Researcher: The target is a UPF0033 domain-containing protein: MVEGKDATHLLDVLGFFCPVPVVEAKQALSNMEIGSVLQVLASDPETLHDIPLMIGRTPHELLSVQSNQGEYTFLIEVRRDA
The starting binder is an antibody Fv: VH: QVQLQESGPGLVKPSETLSLTCTVSGFSLDIGLNHWVRQAPGKGLEWLGVIFTRGTAYYNTPFTSRLTISVDTSKNQFSLKLSSVTAADTAVYYCARQDPPQGPHWGQGTLVTVSS VL: EIVLTQSPDFQSVTPKEKVTITCRASQSVWSRLHWYQQKPDQSPKLLIKHATELESGIPSRFSGSGSGTDFTLTINSLEAEDAATYYCQQYVYDSSTFGQGTKLEIK
How does it sit on the target?

Modeller: Every complex here is a computed model, and every binding outcome is a prediction rather than a measurement. Numbering runs sequentially along each chain, without an antibody scheme. The Fv sits mainly on a target helix and the following loop. VH F52, T56 and Y58 gather around target H49. VL Y93 lies against target P52, I55 and G56, while VL R32 hydrogen-bonds to the backbone where the helix ends.

Researcher: What do VH P100F and VL W30Y together do to the interaction?

Modeller: They loosen it greatly in the prediction, so the starting design remains the current lead. VH P100 grazes the target strand from L62 to V65, and VL W30 covers target R57, T58 and P59. The mutant has no reliable placement. Phenylalanine may crowd the strand, or tyrosine may cover the loop less well, but the effects cannot be separated.

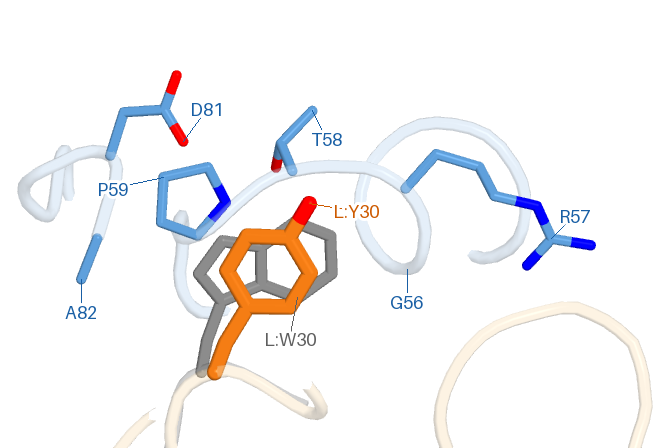
VL W30Y is overlaid on the earlier pose, with the old side chain gray, the new one orange, and target residues including R57, T58 and P59 blue. The close-ups each come from a single predicted structure, whose polar contacts are dashed; the discussion ignores those that don't recur across predictions.

Researcher: Does the VH R54E mutant outperform the current lead?

Modeller: It does, by a wide predicted margin, and becomes the current lead. In CDR-H2, arginine rests against target P45, whereas glutamate rests against target H49. VH P100 also gains contact with target L62. A shorter, acidic side chain may suit the histidine's surroundings better, though the contacts hardly explain so large a gain.

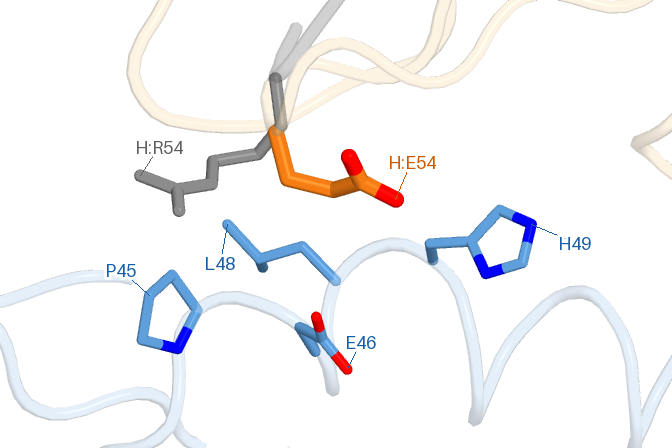
VH R54E is shown beside target P45, E46, L48 and H49.

Researcher: Is VH P101G with VL R32K worth pursuing?

Modeller: Yes, it is predicted to bind better, and both mutations join the current lead. In CDR-H3, proline contacts target L63 and S64, while glycine only brushes L62 and L63. Its flexibility may help its neighbours settle, since VH Q102 gains a hydrogen bond to the target L63 backbone. VL K32 keeps arginine's backbone bonds to target T58 and H60, loses the one to I55, and adds a salt bridge with E61. Neither mutation can take sole credit.

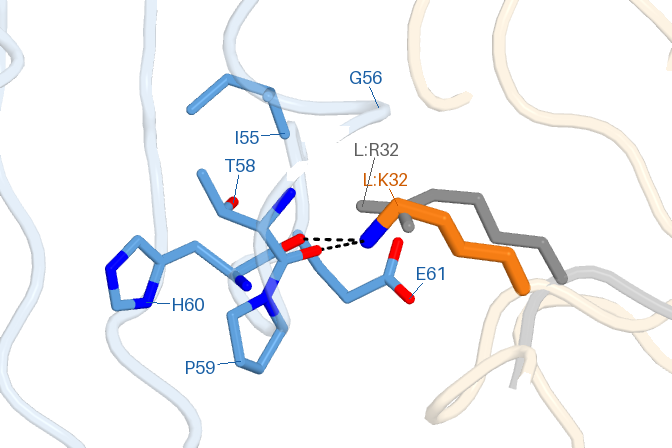
VL R32K is shown beside target I55, T58, H60 and E61.

Researcher: Tighter or looser after VH F52W, VH T56I and VL K32R?

Modeller: Neither, really, in the prediction, so the current lead stays. The ring at VH 52 shifts from target H49 to P52, and VH I56 reaches target L48 as well as H49. VL R32 trades the salt bridge with target E61 for backbone bonds to I55 and G56. Gains and losses may cancel.

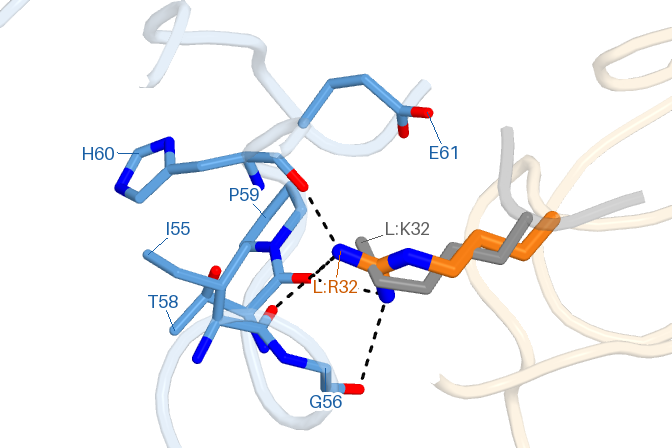
VL K32R is shown with target I55, G56, T58, H60 and E61.

Researcher: Tell me plainly whether VH F52D with VH G101L helps or harms.

Modeller: It harms predicted binding severely, leaving no dependable pose. Aspartate replaces the ring against target H49 with a small charged group, and leucine adds bulk where glycine skims target L62 and L63. Either could be responsible.

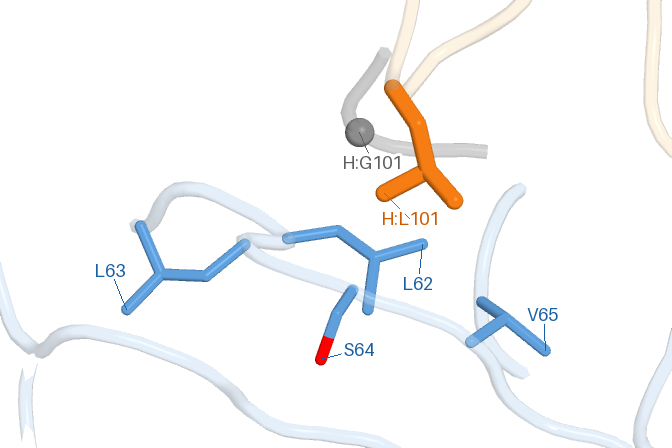
VH G101L is shown beside target L62, L63, S64 and V65.

Researcher: What does VL V92N do to affinity?

Modeller: It leaves predicted affinity about where it is, and the current lead is unchanged. Valine and asparagine at this CDR-L3 position both lie against target G56, which suggests that the contact tolerates a modest side chain, polar or not.

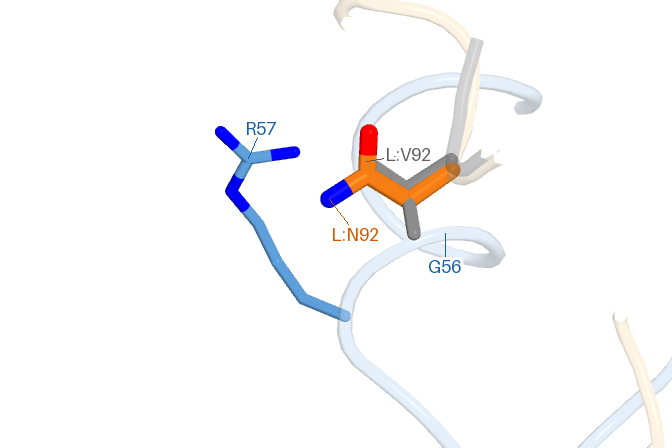
VL V92N is shown beside target G56 and R57.

Researcher: What does VH F52W alone do to the interaction?

Modeller: Nothing notable; the modelled interaction holds, and the current lead keeps phenylalanine. Tryptophan retains the contact with target H49 and adds P52, but elsewhere contacts both come and go, with VH P100 losing target L62. The larger ring seems to fit without a net advantage.

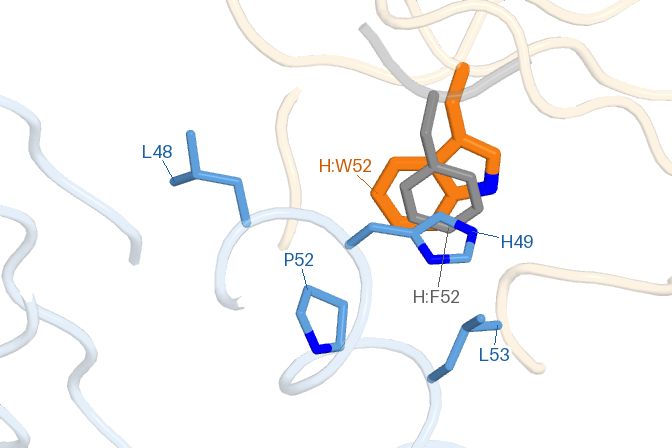
VH F52W is shown with target L48, H49, P52 and L53.

Researcher: Is it fair to say that VL Y93R outperforms the current lead?

Modeller: No, it is predicted to underperform badly. Tyrosine spans target P52 and G56 on the helix and L62 on the strand, while the arginine mutant cannot be placed with confidence. A flexible, charged side chain probably substitutes poorly for a ring on this largely nonpolar patch.

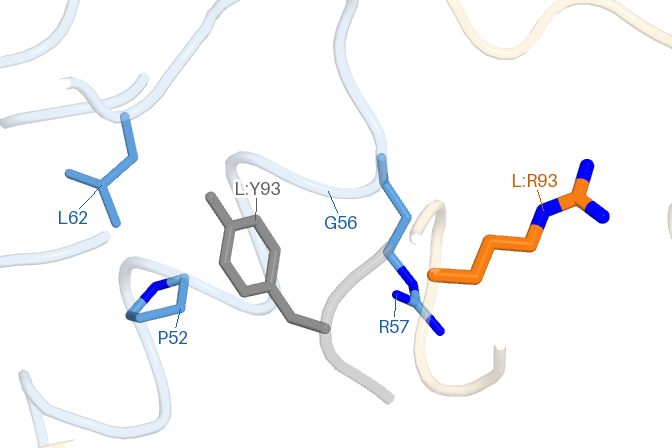
VL Y93R is overlaid on the earlier pose beside target P52, G56, R57 and L62.

Researcher: Is the mutant with VH D30S and VL K32D worth pursuing?

Modeller: No, its predicted binding is far worse, and its pose is uncertain. VH D30 has only glancing contact with target L48 and S67. VL K32 bonds to the backbone of target T58 and H60 and pairs with E61. Aspartate cannot donate those bonds and would face a like charge, making K32D the likelier cause, though it is not isolated.

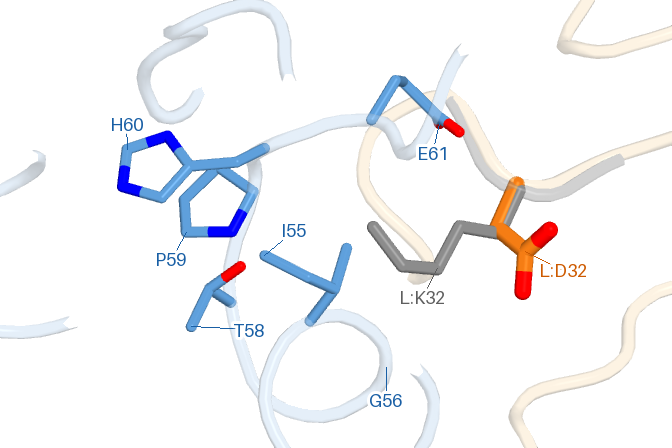
VL K32D is overlaid on the earlier pose beside target T58, H60 and E61.

Researcher: Tighter or looser with VH F52M, VH G101M and VL V92W?

Modeller: Much looser, by prediction, with no trustworthy pose. The mutations remove the ring against target H49, add bulk beside target L62 and L63, and put a large ring where valine meets target G56. Lost packing and crowding are both plausible.

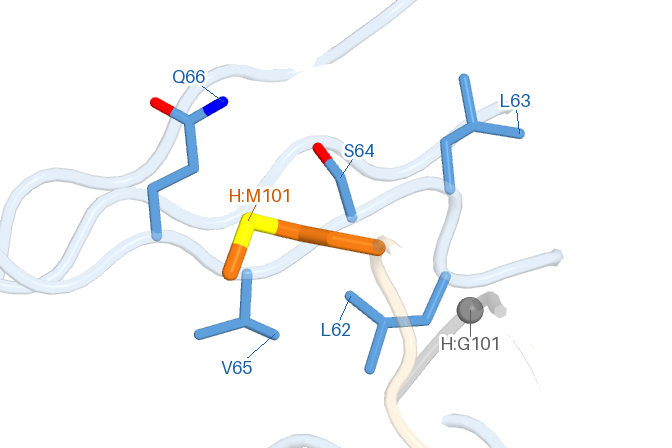
VH G101M is overlaid on the earlier pose beside target L62 through Q66.

Researcher: Does VH F52M by itself help or harm?

Modeller: It harms predicted binding greatly. Methionine still touches target H49, as phenylalanine does, and other contacts shift, with VH Q102 losing its bond to the target L63 backbone. That does not readily explain the size of the drop. Since tryptophan is tolerated, I infer that a flat aromatic face matters here.

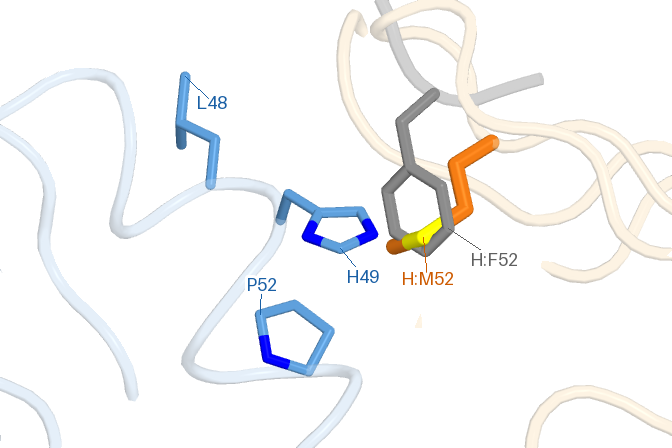
VH F52M is shown beside target L48, H49 and P52.

Researcher: What happens to affinity with VL S31D and VL V92I?

Modeller: Computed affinity stays about level, and neither mutation is kept. In CDR-L1, serine hydrogen-bonds to target E61 and R79. Aspartate forms a salt bridge with R79 but sits near the negative E61, so attraction may offset repulsion. Isoleucine meets target G56 just as valine does.

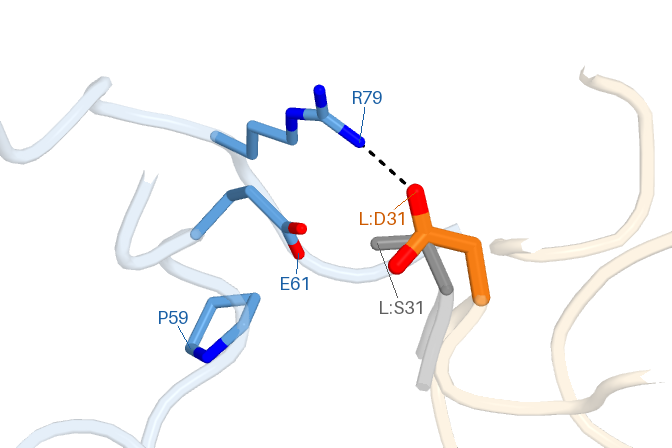
VL S31D is shown beside target P59, E61 and R79.

Researcher: What does pairing VH F52S with VL S31D do to the interaction?

Modeller: It loosens the predicted interaction sharply, and no convincing pose emerges. The ring against target H49 is gone, as is the serine that bonds to target E61 and R79. Because S31D is tolerated alongside V92I, suspicion falls mainly on F52S.

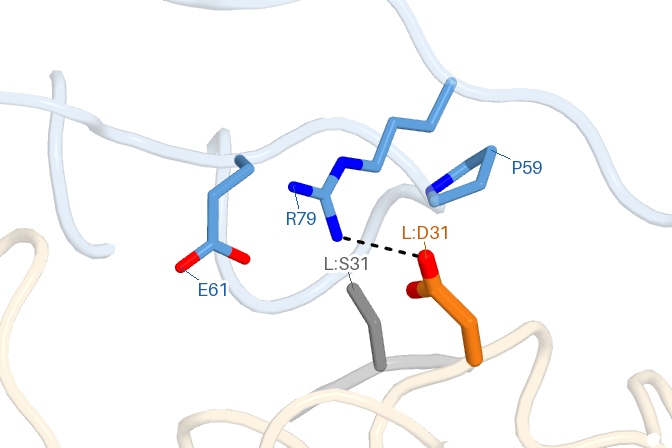
VL S31D is shown in this mutant with target P59, E61 and R79.

Researcher: Does combining VH F52W, VH T56I and VL V92N outperform the current lead?

Modeller: Yes, it is predicted to bind better and becomes the current lead. VH W52 lies on target P52 where phenylalanine lies on H49, and VH I56 extends threonine's contact with H49 to target L48. VL N92 keeps valine's packing against target G56 and adds a hydrogen bond to its backbone. F52W and V92N are each neutral alone, as is the VH pair with VL K32R, so the gain may come from broader helix coverage and the new bond acting together.

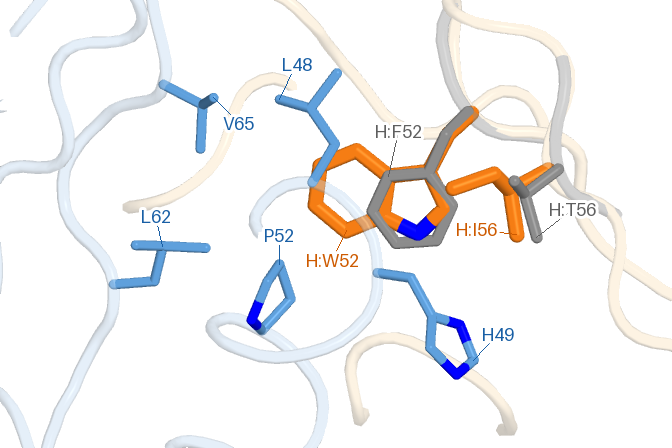
VH F52W and T56I are shown near target L48, H49 and P52, with the old binder overlaid on the new pose.

Researcher: Is VH I31S worth pursuing for binding?

Modeller: No, it is expected to bind far worse. In CDR-H1, isoleucine nestles against target V65 and S67, and its backbone hydrogen-bonds to that of V65. Serine holds no stable contact. The hydrophobic side chain probably anchors the loop so that the backbones can pair.

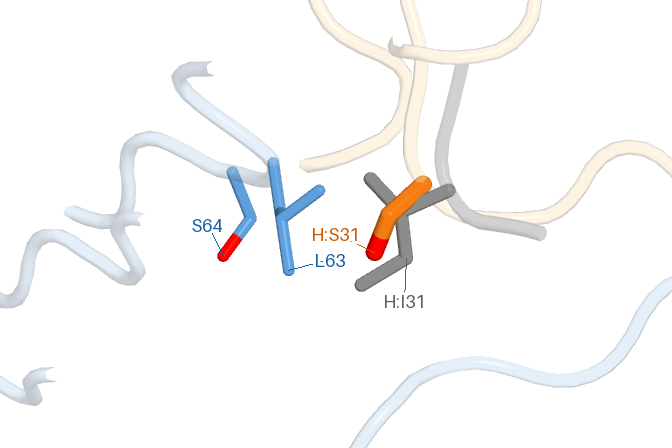
VH I31S is shown near target L63 and S64, with the old binder overlaid on the new pose.

Researcher: Tighter or looser after VL Y93Q?

Modeller: Far looser, as modelled. In the current lead, tyrosine contacts target P52, I55, G56 and L62, and hydrogen-bonds to E61 and the L62 backbone. Glutamine retains only the P52 contact. Like arginine, it offers polar groups but lacks the ring that seems to fill this site.

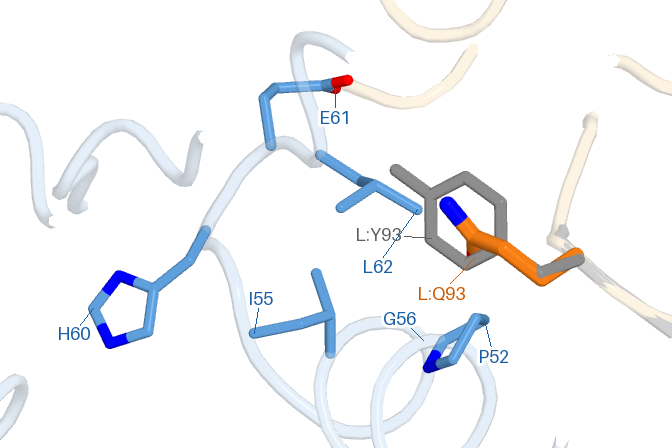
VL Y93Q is shown among target P52, I55, G56, E61 and L62.

Researcher: Which design ranks best overall?

Modeller: The one carrying VH F52W, R54E, T56I and P101G with VL R32K and V92N. It is predicted to bind far better than the start, with a confidently modelled interface. Its sequence is: VH: QVQLQESGPGLVKPSETLSLTCTVSGFSLDIGLNHWVRQAPGKGLEWLGVIWTEGIAYYNTPFTSRLTISVDTSKNQFSLKLSSVTAADTAVYYCARQDPGQGPHWGQGTLVTVSS VL: EIVLTQSPDFQSVTPKEKVTITCRASQSVWSKLHWYQQKPDQSPKLLIKHATELESGIPSRFSGSGSGTDFTLTINSLEAEDAATYYCQQYNYDSSTFGQGTKLEIK

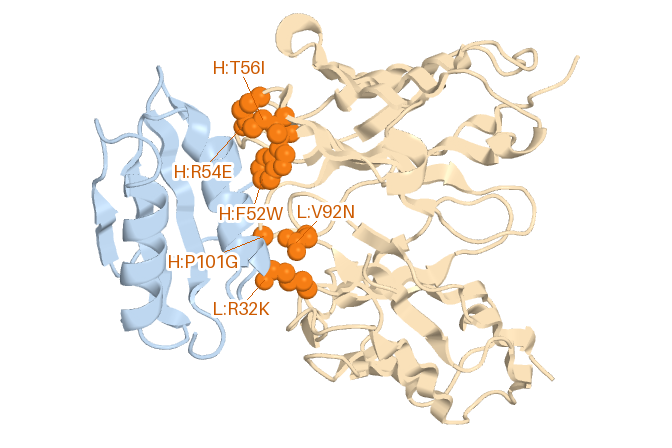
The whole complex shows the target in pale blue and the binder in pale orange, with side chains that differ from the start as orange spheres.

Researcher: What does this target want from a binder?

Modeller: Along the target helix, the predictions favor tyrosine at VL 93, an aromatic ring at VH 52, and glutamate over arginine at VH 54. VH W52, VH I56 and VL N92 are favored as a set. Where the helix ends, they favor a positive hydrogen-bond donor at VL 32, with lysine in the best design. Along the target strand, they favor hydrophobic isoleucine at VH 31 and a compact proline and glycine at VH 100 and 101.

They argue against removing the ring at VH 52 or VL 93, or putting a small polar residue at VH 31. Bulk at VH 100 or 101 and an acid at VL 32 also look best avoided, though that evidence comes only from combined mutations.